# Mutating a nanobody against an acyl carrier protein

The target is an acyl carrier protein from Actinomycetes: MPVADRLHSVFVTALELVPDDDVEHLQHRDHPRWDSLGHLALVVAIEDEFEVELTSDQLIGISSFAAALSTLRELGVRD

The starting nanobody, numbered sequentially rather than by an antibody scheme, is: QVQLQESGGGLVQPGGSLRLSCAASGSTFSRYVLGWYRQPPGKQREWVATISTRGRINYADSVKGRFAISRDNAKNTVYLQMNDLKPEDTAVYYCNALSAYQNSWGQGTQVTVSS

The two are predicted to dock like this:
Amino acid sequence: MPVADRLHSVFVTALELVPDDDVEHLQHRDHPRWDSLGHLALVVAIEDEFEVELTSDQLIGISSFAAALSTLRELGVRD
Amino acid sequence: QVQLQESGGGLVQPGGSLRLSCAASGSTFSRYVLGWYRQPPGKQREWVATISTRGRINYADSVKGRFAISRDNAKNTVYLQMNDLKPEDTAVYYCNALSAYQNSWGQGTQVTVSS
């Protein structure tokens, strides 16, 4: 299953998004569900789904779907 | 879909201890990140602790050294041992099971720390 599809599911699930939410245009701290509690849930779910451990800089840098996807690819996560 | 039921809440004096349990049915716990959250009176829900599928544990700063999360996958149960309880720990405590595909919450158990 493509990494982007798995990551999309993690975003929808961890942030408890509804069908109207546009995952690819979400921004950390702009969307009401992506506050500090949502970010924690998101990061924990990403680390667990993809079996990676994110550094503090990487955690801060995950501010959008595209940033999260880029971080996973830098860590060697492949389709 | 996993269903969660918390137990072990109650009234306790400051400095006391409680052990919360959360039992799962409908699915096995082994594939979920498990967590404890709490909602103090009149406040928003806040994170307490998580334990990953691989056993990685994280705590909120406010509970480090006093609370311990653990999981027993064979019994489909997650625990929160709460020691040295303080009045600010008063809240409804919720169990959470989270994966890439499912995010399930228990109904909550009340913990009241009062003299």

Every structure here is predicted, and every binding outcome is inferred from those models rather than measured.

Step 1. The nanobody takes T53S in CDR2 and L98D in CDR3, and predicted binding is far weaker. In the parent, the best design so far, T53 hydrogen-bonds to target D48, while L98 rests on target T13, A14, A41 and A45. The variant has no reliable binding mode. Putting a carboxylate on that largely nonpolar patch is the likelier cause, though this step cannot separate the mutations.

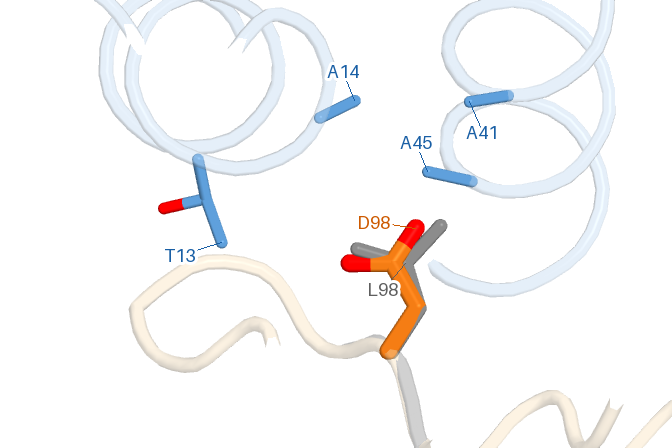
L98D overlaid on the parent's pose, with the old side chain in gray, the new one in orange and target T13, A14, A41 and A45 in blue. Throughout, dashed lines are the polar contacts of just the one model drawn; a bond that most other predictions lack is treated as absent in the text.

Step 2. L98G, on its own, ranks far worse than the parent. Glycine removes the side chain that covers the target's alanine-rich patch, and the nanobody can no longer be placed with confidence. Since no charge is introduced, the leucine's hydrophobic packing itself appears to matter.

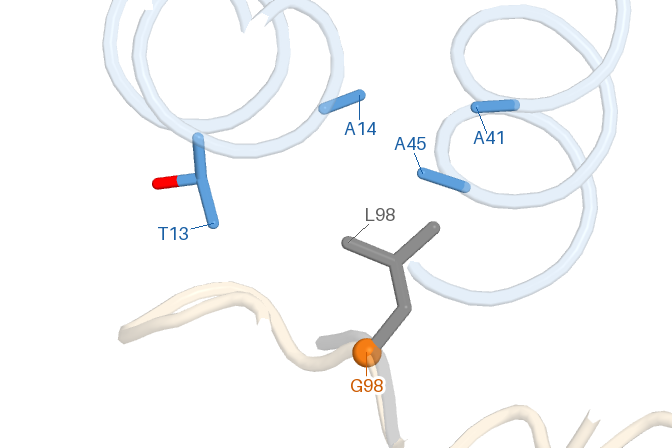
L98G overlaid on the parent's pose, beside target T13, A14, A41 and A45.

Step 3. With S52R in CDR2 and A100K in CDR3, predicted binding is about unchanged. Where S52 only grazes target D48, R52 lies against V44 and forms a salt bridge with E47. K100 pairs with target E49 and packs against S9 and V10, but lacks the alanine's backbone hydrogen bonds to S9 and T13. Among other shifts, nanobody R56 loses its bridge to E47. Gains and losses seem to cancel, and neither mutation is kept.

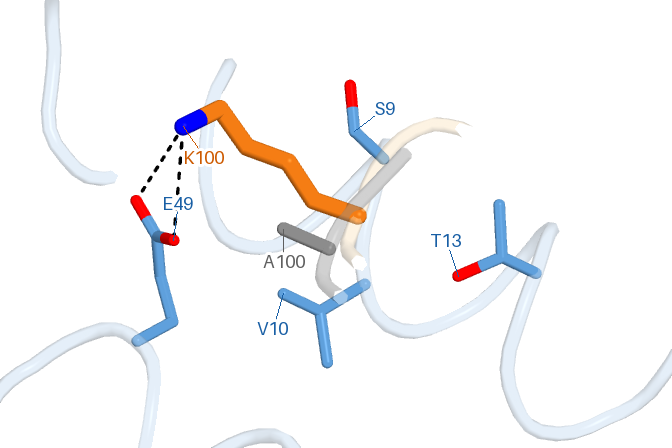
A100K with target S9, V10, T13 and E49.

Step 4. Combining A100K with N103Y, also in CDR3, sends computed binding sharply down. The parent's N103 hydrogen-bonds to the backbone of target T13 and leans on E16, whereas the variant gives no trustworthy complex. Because K100 is tolerated alongside R52, suspicion falls on the bulky tyrosine, although it is not tested alone.

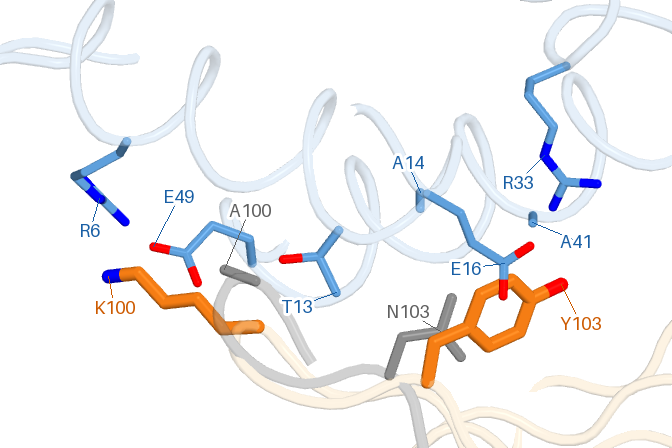
A100K and N103Y with target residues including T13, E16 and E49.

Step 5. R56S in CDR2, together with A100D, is predicted to impair binding severely. Serine cannot replace the arginine's salt bridges to target E47 and E53, and the aspartate would sit beside target E49. Either change could hurt on so acidic a surface, and the variant's placement is too uncertain to tell them apart.

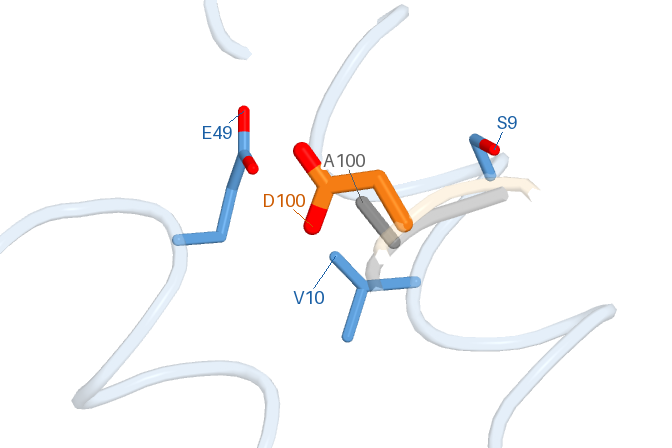
A100D overlaid on the parent's pose, near target S9, V10 and E49.

Step 6. The CDR2 charge reversal R54E ranks worse. The arginine only brushes target D48 and E51, and the glutamate stays in marginal contact with E51. Little direct contact is lost, so the penalty probably comes from placing negative charge near the target's carboxylates.

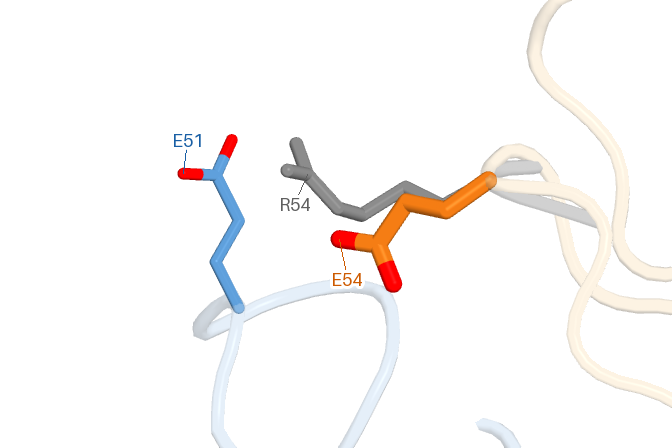
R54E with target E51.

Step 7. The T53D variant is expected to be a weaker binder. Threonine hydrogen-bonds to target D48 through both backbone and side chain, while aspartate loses these bonds and sets one negative charge against another. Nanobody L98 also slips off target T13. A neutral hydrogen-bond donor seems the better partner for D48.

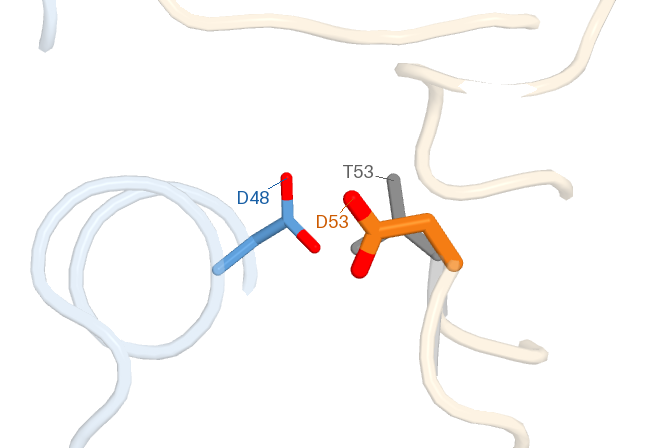
T53D with target D48.

Step 8. R56G lowers computed binding. The arginine bridges target E47 and E53, and glycine makes no lasting contact in its place. As a single mutation, this supports a contribution from those salt bridges, though added loop flexibility may also play a part.

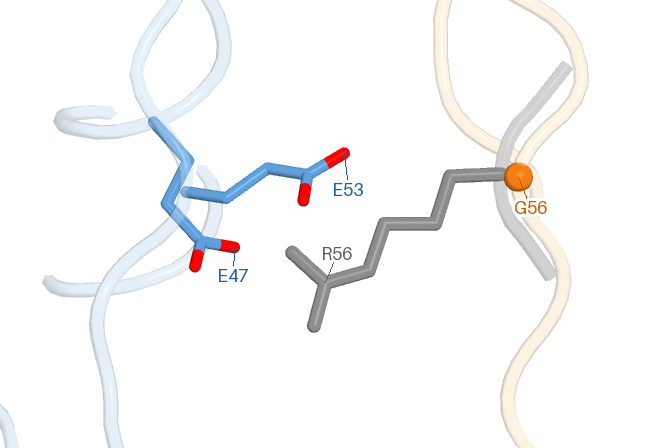
R56G with target E47 and E53.

Step 9. When T53Y and N103P come together, the design ranks far worse. No dependable pose emerges. Tyrosine is probably too long to reproduce the threonine's hydrogen bond to target D48, and proline both constrains the backbone and lacks the amide that reaches target T13. Either or both could be responsible.

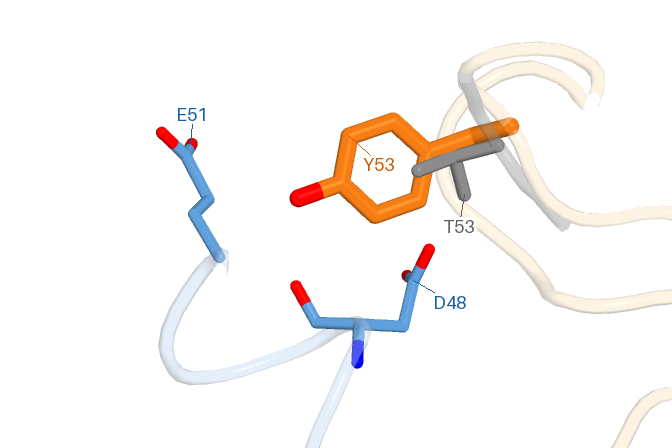
T53Y overlaid on the parent's pose, near target D48 and E51.

Step 10. Predicted binding is weaker with S52D. The serine hardly engages target D48, but the aspartate brings a like charge close to it. An acid has now been unfavorable at nanobody positions 52, 53 and 54, which points to electrostatic repulsion along this stretch of CDR2.

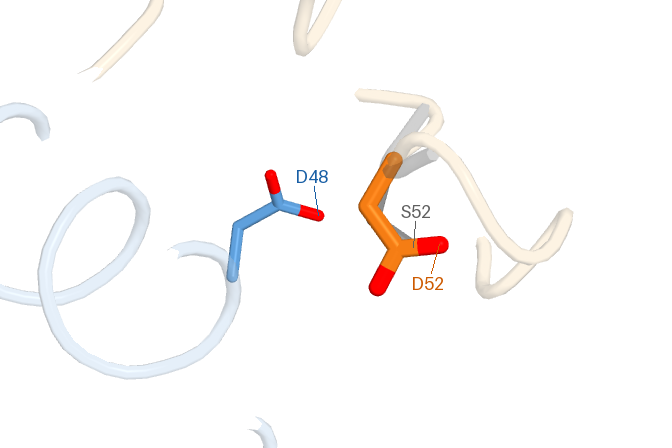
S52D with target D48.

Step 11. A100N alone gives much weaker predicted binding. The parent's alanine sits against target E49, with its backbone bonded to S9 and T13, and the variant has no well-defined pose. Asparagine may disturb that backbone arrangement, but size alone is a poor explanation, since the larger lysine is accommodated in step 3.

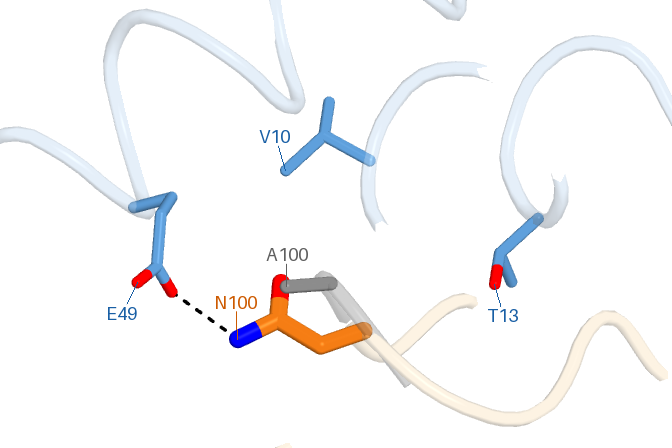
A100N with target V10, T13 and E49.

Step 12. S99N in CDR3 is predicted to improve binding, and this variant becomes the parent. Both serine and asparagine make only glancing contact with target T13, so the contacts do not explain the gain.

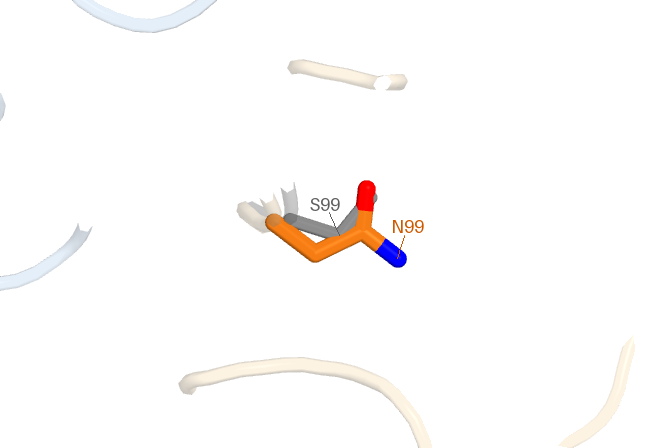
S99N, with no target residue near enough to be drawn.

Step 13. Pairing R56L with Y101S in CDR3 makes computed binding fall steeply. Leucine gives up the salt bridges to target E47 and E53 and finds no stable contact instead. Position 101 is peripheral before and after, but neighboring A100 loses its backbone bond to target S9. The lost charge fits step 8, although Y101S may add to the damage.

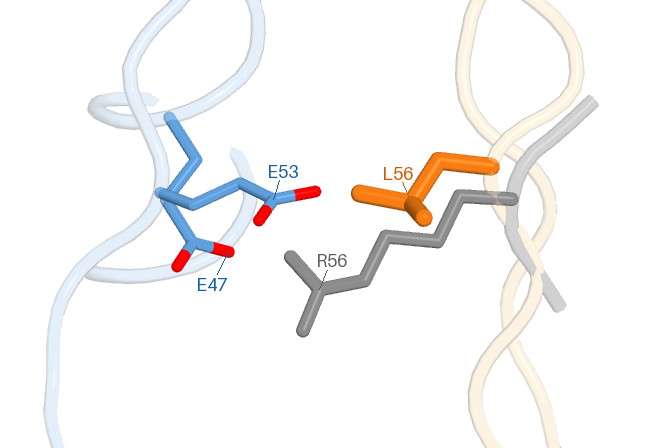
R56L with target E47 and E53.

Step 14. With L98W, the nanobody is expected to be a far weaker binder. It adopts a different pose, in which the tryptophan hydrogen-bonds to target H8 and lies among V12, L17, V18, P19 and V23. Presumably the indole does not fit the patch that leucine covers, and new contacts elsewhere do not make up for leaving it.

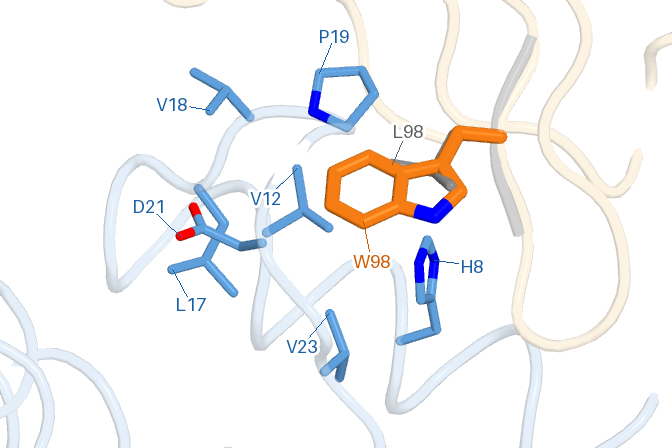
L98W with the parent overlaid on the variant's pose, among target H8, V12, L17, V18, P19, D21 and V23.

Step 15. S52N with T53S ranks better, and both mutations join N99 in the parent. N52, like the serine before it, only skims target D48. S53 keeps both kinds of hydrogen bond to D48 while giving up the threonine's packing, so the methyl group looks dispensable. The contacts do not show why the pair helps, or which mutation is responsible.

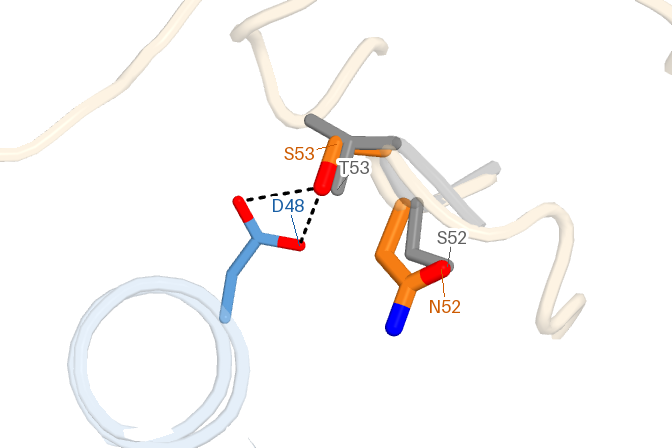
S52N and T53S with target D48.

Step 16. L98I and A100S together are predicted to impair binding greatly. Isoleucine still touches target T13 and A14 but no longer reaches A41 and A45. Serine retains the backbone bonds to target S9 and T13 and trades packing against E49 for a hydrogen bond. Incomplete coverage by the β-branched isoleucine is a plausible cause, though neither mutation is isolated.

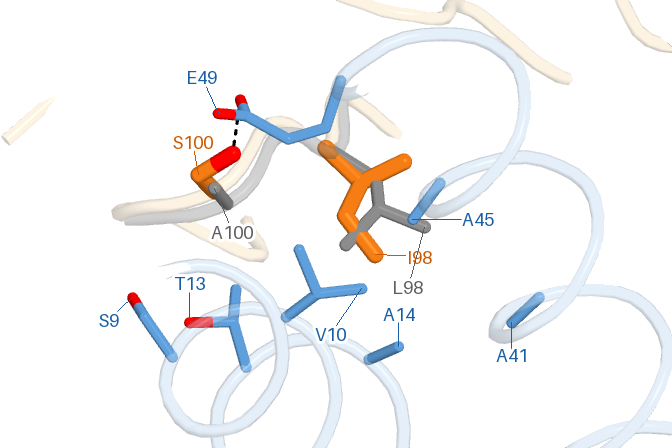
L98I and A100S with target S9, V10, T13, A14, A41, A45 and E49.

Step 17. With Y32L in CDR1 and R56K, computed binding goes up, and both are carried forward. Lysine preserves the salt bridges to target E47 and E53, and position 32 has no persistent target contact either way. Nanobody A100 actually loses its backbone bonds to target S9 and T13, and R54 loses a bond to the backbone of target E47. The gain is therefore not evident from the contacts and cannot be assigned to one mutation.

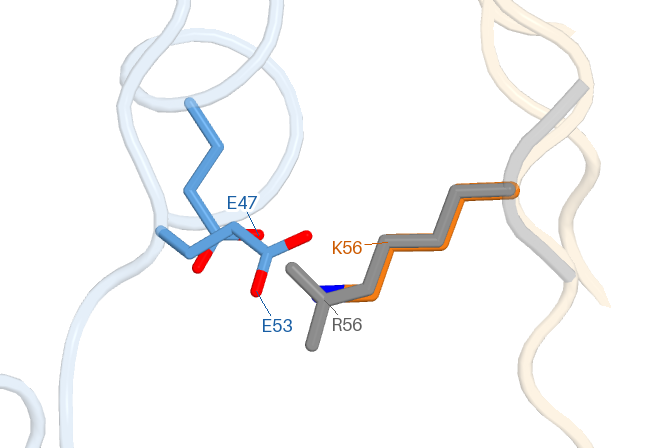
R56K with target E47 and E53.

Step 18. R31S in CDR1 plus N103L ranks worse. Position 31 remains at the fringe of target D48. Leucine still lies against target E16 but cannot make the asparagine's hydrogen bond to the T13 backbone. Nanobody N99 and W105 also lose their bonds to T13 and E16, respectively, although A100 regains its backbone bonds. Disruption of this polar network by N103L is the likelier explanation, but R31S cannot be excluded.

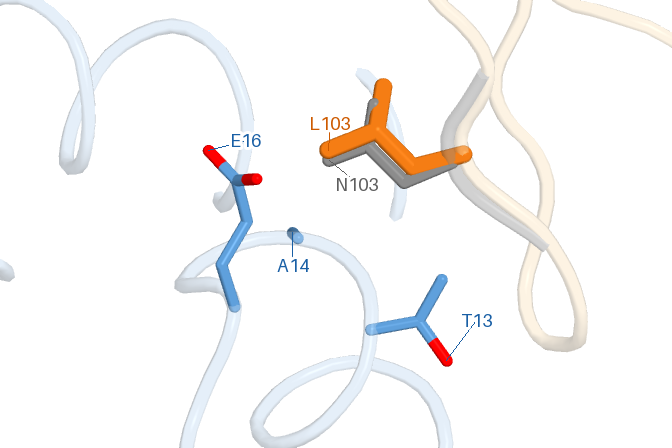
N103L with target T13, A14 and E16.

The best design is the one from step 17, which carries Y32L, S52N, T53S, R56K and S99N. It ranks far better than the starting nanobody, and its interface is predicted with confidence.

Its sequence is: QVQLQESGGGLVQPGGSLRLSCAASGSTFSRLVLGWYRQPPGKQREWVATINSRGKINYADSVKGRFAISRDNAKNTVYLQMNDLKPEDTAVYYCNALNAYQNSWGQGTQVTVSS

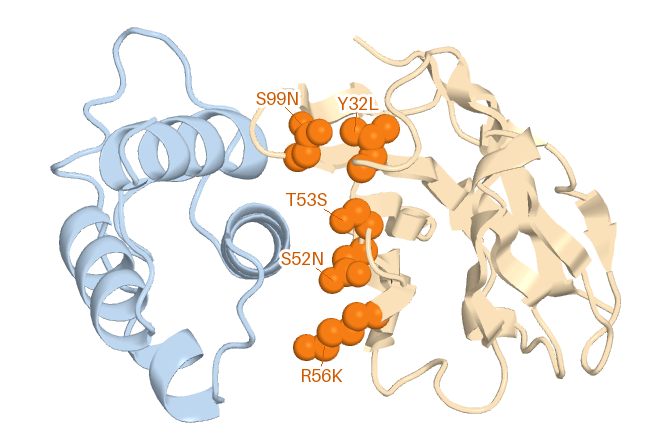
The final complex, with the target in pale blue, the nanobody in pale orange and the side chains that differ from the start as orange spheres.

Against this target, the predictions favor a fitted hydrophobic contact flanked by polar ones. Nanobody position 98 is best served by leucine, spanning target T13, A14, A41 and A45. Glycine and tryptophan fare much worse there, as do the pairs containing aspartate or isoleucine. Nanobody V33, Y37, R45 and W47 add packing around target L37, L40 and V44, though none is tested by mutation.

In CDR2, the models prefer a small hydroxyl side chain at 53 for target D48, arginine at 54 for D48 and E51, and lysine or arginine at 56 for E47 and E53. They disfavor acids at 52, 53 and 54 and loss of the positive charge at 56. In CDR3, they favor asparagine at 99 and alanine at 100, where asparagine is costly and lysine is tolerated in one pairing. They also support keeping N103, which works with W105 to hold target T13 and E16, although that evidence comes only from paired mutations.